# Side-chain chemistry at a nanobody interface with a carboxymuconolactone decarboxylase-like protein

A helical surface that mixes nonpolar side chains with charged ones poses a chemical problem: a binder must cover the former without stripping water from the latter and leaving them unpaired. The site considered here, on a bacterial carboxymuconolactone decarboxylase-like domain-containing protein, is such a surface, and the binder is a nanobody. All structures and binding effects are computed rather than measured, and may be mistaken.

Target sequence: MDKHDSELPKTFVAFSDRFPELQEAHQQLGKALADAGPLDEKSRALVKLGVCVGAGRESALKSHVRRSLELGLTREEIEHALVLGMNSIGFPATVAAWQWAQEALSQK

Starting nanobody: QLQLVESGGGLVQAGGSMRLSCAASGSFSSVYMGWHRQAPGKQRELVAAIEYDKTDYDDSVKGRFTISRDNTKNTVYLQMNSLKVEDTAVYYCARVIYGDGWRLYWGQGTQVTVSS

This is the structural model for those sequences.
Amino acid sequence: MDKHDSELPKTFVAFSDRFPELQEAHQQLGKALADAGPLDEKSRALVKLGVCVGAGRESALKSHVRRSLELGLTREEIEHALVLGMNSIGFPATVAAWQWAQEALSQK
Amino acid sequence: QLQLVESGGGLVQAGGSMRLSCAASGSFSSVYMGWHRQAPGKQRELVAAIEYDKTDYDDSVKGRFTISRDNTKNTVYLQMNSLKVEDTAVYYCARVIYGDGWRLYWGQGTQVTVSS
């Protein structure tokens, strides 16, 4: 059973093609969020990793781990961001996210 | 910023073969590289895609079309064999790039016409 089908890139493409004005607005929002304050790209990536852990979004988390590696963040920095919120979201959710991240960290 | 340029389309007789190419201007990590097509009066539909290194094909093209990639040229290909008149459409390449979120880019399209 593929319980993450809604997180697949092809689903994102189909949704965006169906609702092109929403996709345009989404892209503009992303740009505005990146420009809204002083955090550099590495810092924003670490914040997004923490958000993905809390939201329990496997596909998004893996994508952000891969992006973080491309930005030059180290495995240690990425793993620290993944576990940092354990006292807010709990141990089982944190371990699940950490396990998902191992898959992306091992891919090259 | 990312630009996608399709090439390789044209006129071909039914039963023939054709290869489409999609070159990207820039070095970006992709979570999705795909070919879509739009026939006159129809909605754009998925033909073939590579998602996280896994291939996916529409049932109507399985066994006839093959998607592949050349990372050194930042290019994605669609090999189309045993072409049918029903394959006539404008073919678009698409990419989803990950950064602060997923970003979708489309090419401008290349016409493929299959004559009987």

Numbering runs sequentially along each chain and follows no antibody scheme. Target residues are labelled as such, and all others belong to the nanobody.

In the starting model, V31 and Y32 of CDR1, E51 and Y52 of CDR2, and W102 of CDR3 surround target P9. V96, W102 and L104 cover target F12, while framework R44 pairs with target D17. Each candidate is made from, and compared with, the best design so far, called the parent.

## 1. Y32F and G99N

Combining Y32F in CDR1 with G99N in CDR3 is predicted to be neutral. F32 rests against target P9, K10 and V13 just as tyrosine does, suggesting that this packing needs no hydroxyl. N99, like the glycine it replaces, only grazes the target. The parent is retained.

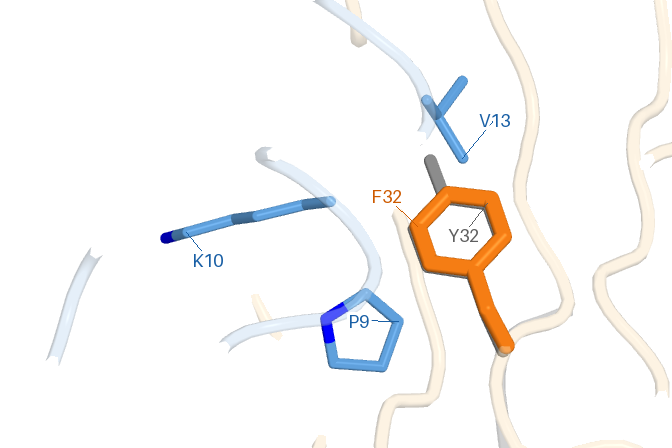
Y32F beside target P9, K10 and V13, with the old side chain in gray, the new one in orange and target residues in blue. Each close-up shows one of several predicted models, with close polar atoms joined by dashes; only those that persist from model to model count as bonds in the text.

## 2. S29Y and E51Q

With S29Y in CDR1 and E51Q in CDR2, the candidate scores level with the parent, which stays. Y29 reaches target S63 and R66 and holds target E70 through a backbone hydrogen bond, but the added contact brings no net gain. Q51 reproduces the glutamate's contacts with target P9 and K10, so these appear not to require a charge.

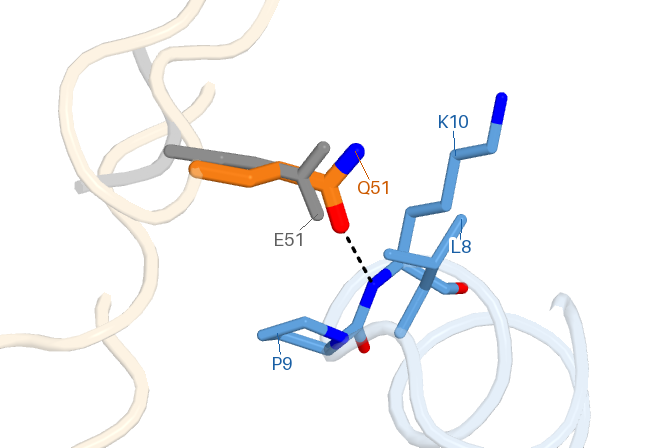
E51Q with target L8, P9 and K10.

## 3. E51T and R103Y

The swaps E51T in CDR2 and R103Y in CDR3 are predicted to boost binding. R103 hardly reaches target Q27, whereas Y103 lies along target H26, Q27 and G30, plausibly because a flat ring covers this helix better than a flexible cation. The shorter T51 gives up a hydrogen bond to the backbone of target K10 and sits against target S6 and P9. Either swap may contribute, and both enter the new parent.

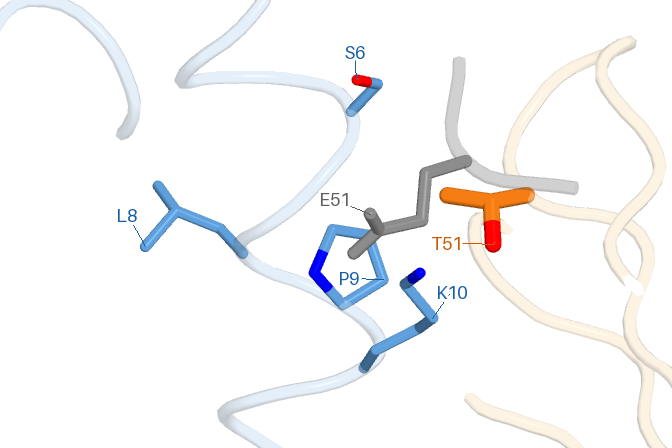
E51T with target S6, L8, P9 and K10.

## 4. V96Y and Y98E

Introducing V96Y and Y98E into CDR3 leaves predicted binding about the same. E98 replaces the tyrosine's packing on target R66, R67 and E70 with a salt bridge to target R66 and a hydrogen bond to target S63. The bulkier Y96 leaves target F12 for target L8 and V13, and the nanobody shifts, losing CDR1 contacts. Gains and losses may cancel, and neither swap is kept.

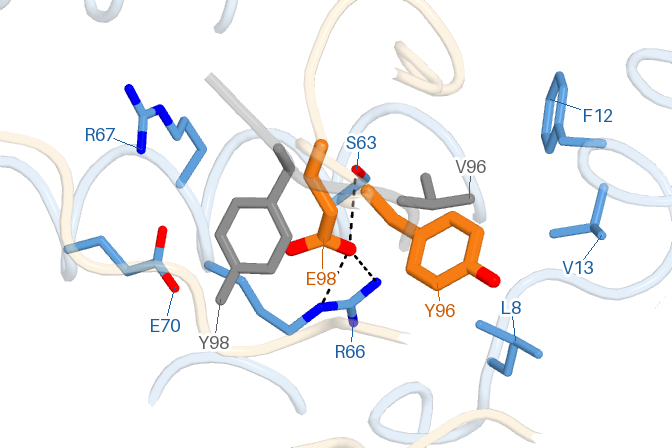
V96Y and Y98E among target L8, F12, V13, S63, R66, R67 and E70.

## 5. Y98E and D100E

When Y98E is paired with D100E, also in CDR3, the modelled interface improves. E98 again engages target S63 and R66. Position 100 exchanges a backbone hydrogen bond to target K48 for a salt bridge with target R44, perhaps through glutamate's longer reach. Carboxylates seem to suit this arginine-rich region, although the separate contributions are unresolved. This candidate becomes the parent.

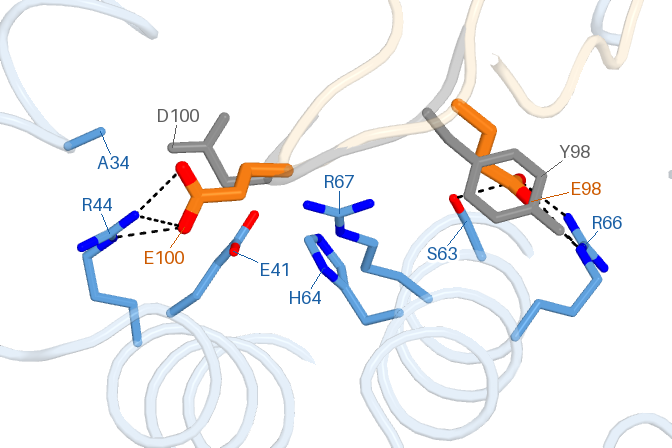
Y98E and D100E near target E41, R44, S63, H64, R66 and R67.

## 6. Y32A and V96Y

Y32A in CDR1 together with V96Y in CDR3 is predicted to be strongly deleterious. Alanine cannot span target P9, K10 and V13 as the ring does, and Y96 again abandons target F12. The nanobody moves, and its R44 loses the salt bridge with target D17. Both candidates carrying Y96 shift, which suggests that this position has little room for bulk. The parent is unchanged.

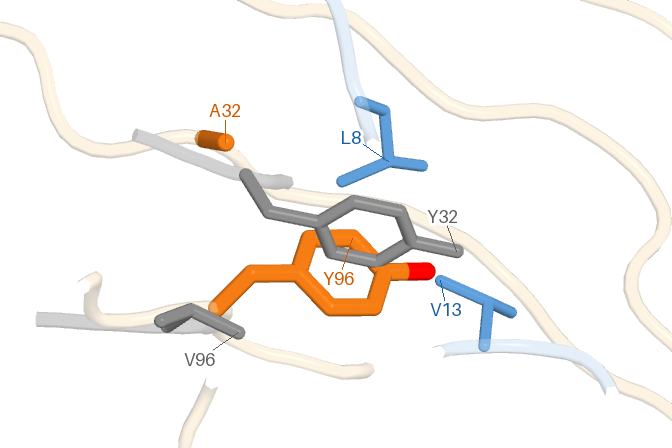
Y32A and V96Y with target L8 and V13, the old binder overlaid on the new pose.

## 7. Y32F and G99R

The candidate bearing Y32F and G99R scores below the parent and is set aside. F32 preserves the ring's contacts, as in candidate 1, so suspicion falls on R99. This arginine forms a salt bridge with target E41 but also brings its positive charge near target R67, while E98 loses its hydrogen bond to target S63. A new ion pair may not repay the repulsion that accompanies it.

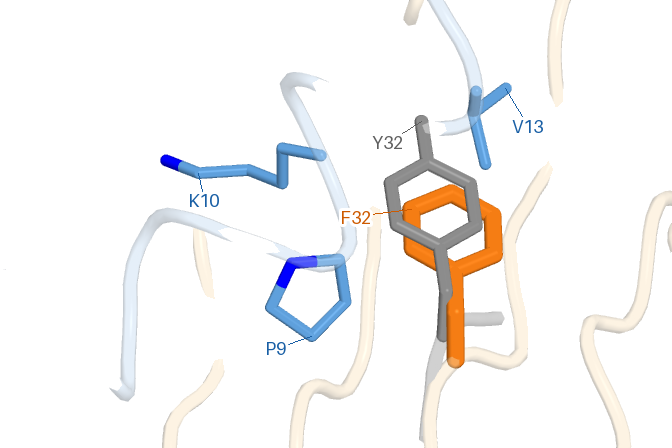
Y32F against target P9, K10 and V13.

## 8. S29P and Y52F

S29P in CDR1 and Y52F in CDR2 are jointly predicted to be beneficial. P29 leans on target E70 where serine makes a hydrogen bond. F52 loses the hydrogen bond to target R66 and contact with target D5 and S6, but stays against target P9 and R66 and reaches target M1. Exposed hydrogen bonds compete with water and may be worth little here, while proline may stiffen the loop. Both swaps are carried forward.

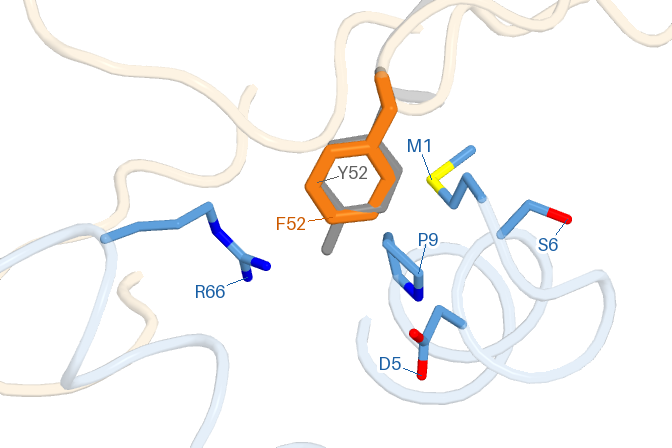
Y52F with target M1, D5, S6, P9 and R66.

## 9. F52Y and Y103R

With the reversions F52Y and Y103R, the modelled interface deteriorates sharply. Y52 recovers its hydrogen bond to target R66 but leaves target M1. R103 fails to maintain the packing on target H26 and Q27, and neighbouring W102 loses its backbone hydrogen bond to target H26. The ring at 103 may therefore help seat this part of CDR3, though the swaps are not separated. The parent stands.

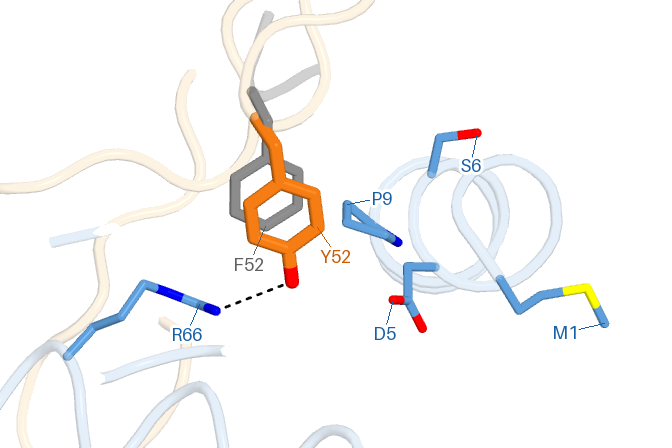
F52Y with target M1, D5, S6, P9 and R66.

## 10. V96W and W102K

The CDR3 swaps V96W and W102K are predicted to diminish binding greatly. In the parent, V96 touches target F12, while W102 covers target L8, P9 and F12 and hydrogen-bonds to target S63. The candidate cannot be placed reliably on the target, so its contacts offer no explanation. Crowding at 96 and a charge on a nonpolar patch are both plausible causes. Neither swap is adopted.

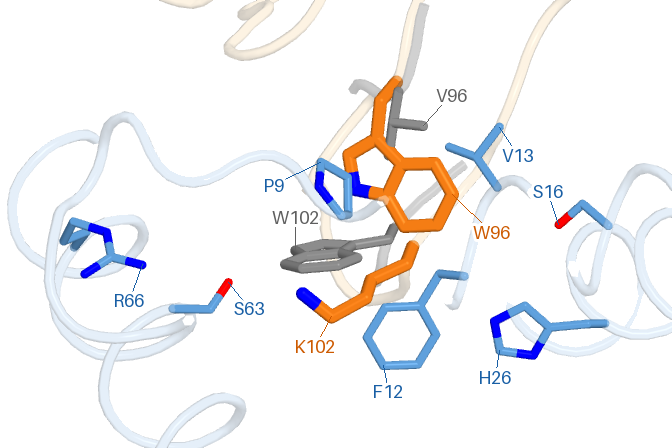
V96W and W102K with target P9, F12, V13, H26 and S63.

## 11. Y32L and K54S

Y32L in CDR1 combined with K54S in CDR2 is predicted to be deleterious. Leucine still meets target P9, K10 and V13, but S54 merely brushes target S6, whereas K54 forms a salt bridge with target E7. The missing ion pair is the more visible cost, although leucine may also fit less well than a ring. The parent remains in place.

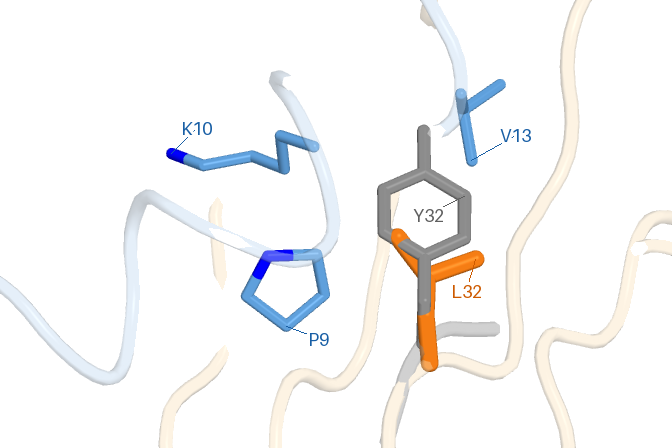
Y32L beside target P9, K10 and V13.

## 12. V31Y and W102Q

Carrying V31Y in CDR1 and W102Q in CDR3, this candidate scores far below the parent and is discarded. Y31 keeps target P9 and adds target R66. Q102 retains target F12 and the backbone bond to target H26, but loses target L8, P9 and S63, and the pose changes. Glutamine probably lacks the broad surface needed to replace an indole, though the larger residue at 31 may also displace the binder.

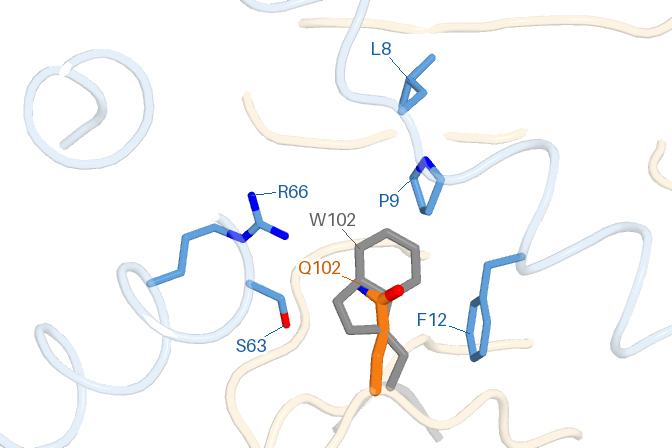
W102Q with target L8, P9, F12, S63 and R66.

## 13. W102N and Y103H

The adjacent swaps W102N and Y103H cause the modelled interface to deteriorate severely. Of the tryptophan's partners, N102 keeps only target F12. H103 loses target H26 and scarcely meets target Q27. Smaller, more polar side chains seem unable to fill this part of the site, in keeping with the other replacements of W102. The parent is kept.

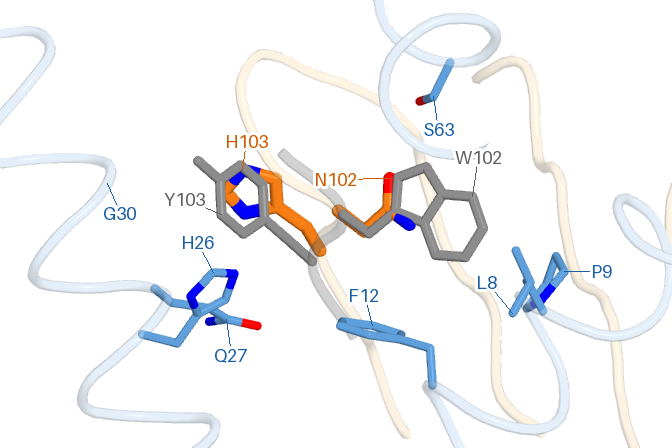
W102N and Y103H among target L8, P9, F12, H26, Q27, G30 and S63.

## 14. E98Q and E100W

E98Q and E100W in CDR3 are predicted to diminish binding substantially. The salt bridges to target R66 and R44 both disappear, and Q98 makes only glancing contact. W100 spreads over target A45, K48, H64, R67 and L71, yet this extensive packing apparently cannot substitute for charge complementarity. The swaps are not retained.

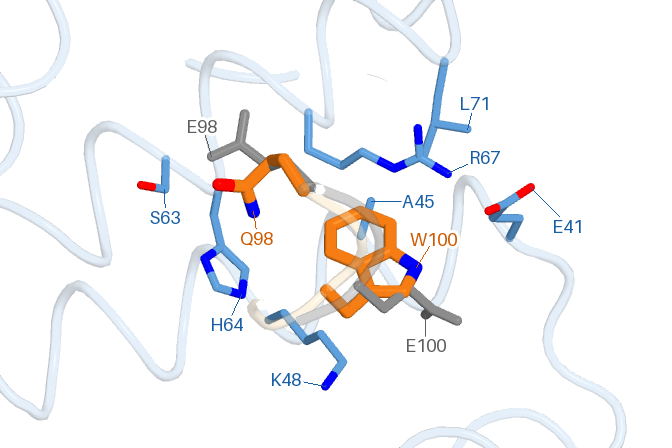
E98Q and E100W with target A45, K48, S63, H64, R67 and L71.

## 15. V31M and E98Q

Pairing V31M in CDR1 with E98Q in CDR3 is predicted to be highly deleterious. M31 touches target P9 as valine does. Q98 hydrogen-bonds to target S63 and H64 but cannot form the salt bridge with target R66, and Y103 slips off target H26. Because glutamine is nearly the same shape as glutamate, the result points to the charge at 98, without excluding a cost from methionine. The parent stays.

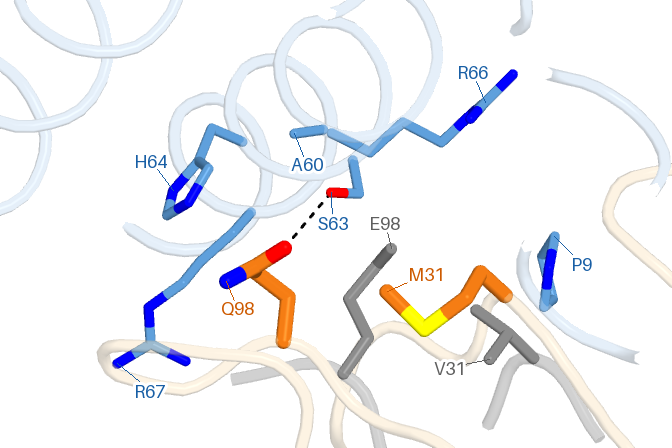
V31M and E98Q with target P9, A60, S63, H64, R66 and R67.

## 16. M33D and F52Y

The candidate with M33D in CDR1 and F52Y in CDR2 scores below the parent and is not adopted. Y52 again gains the hydrogen bond to target R66 and loses target M1. Neither residue at 33 contacts the target steadily, so any effect there is probably indirect, perhaps through the nanobody's own packing.

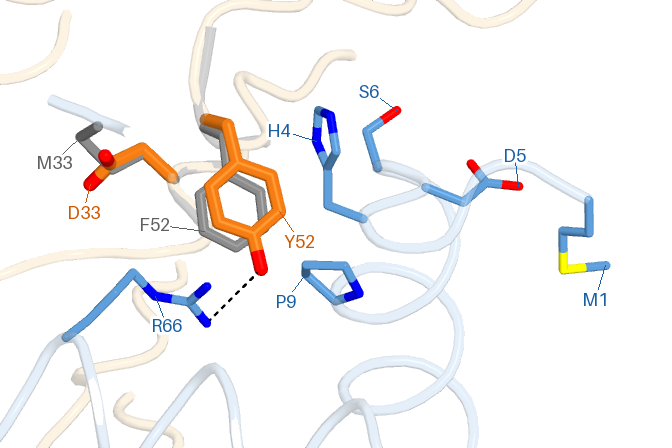
M33D and F52Y with target M1, H4, D5, S6, P9 and R66.

## The resulting design and the preferences of the site

The best design is candidate 8, which carries S29P, E51T, Y52F, Y98E, D100E and R103Y. It scores far above the starting nanobody, although its interface is predicted with only moderate confidence.

Final nanobody: QLQLVESGGGLVQAGGSMRLSCAASGSFPSVYMGWHRQAPGKQRELVAAITFDKTDYDDSVKGRFTISRDNTKNTVYLQMNSLKVEDTAVYYCARVIEGEGWYLYWGQGTQVTVSS

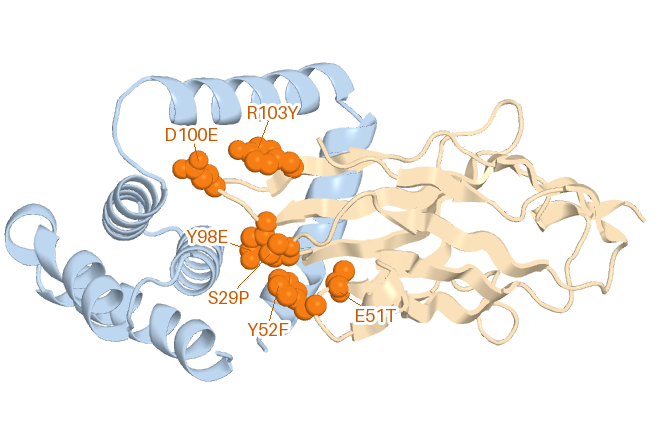
The whole final complex, with the target in pale blue, the binder in pale orange and side chains that differ from the start as orange spheres.

The predictions favor an aromatic centre: W102 over target L8, P9 and F12, Y103 along target H26 and Q27, and tyrosine or phenylalanine at 32 against target P9, K10 and V13. Compact valines at 31 and 96 complete this packing. P29, T51 and F52 belong to the preferred combination, though none is tested alone.

Around that centre, the predictions favor matched charges. E98 and E100 face target R66 and R44, while the nanobody's K54, D56 and R44 pair with target E7, K10 and D17, respectively. As far as paired swaps can show, the changes to avoid are polar replacements of W102 or Y103, alanine at 32, bulk at 96, a cation near target R67, and the loss of these salt bridges, even in exchange for more extensive contact.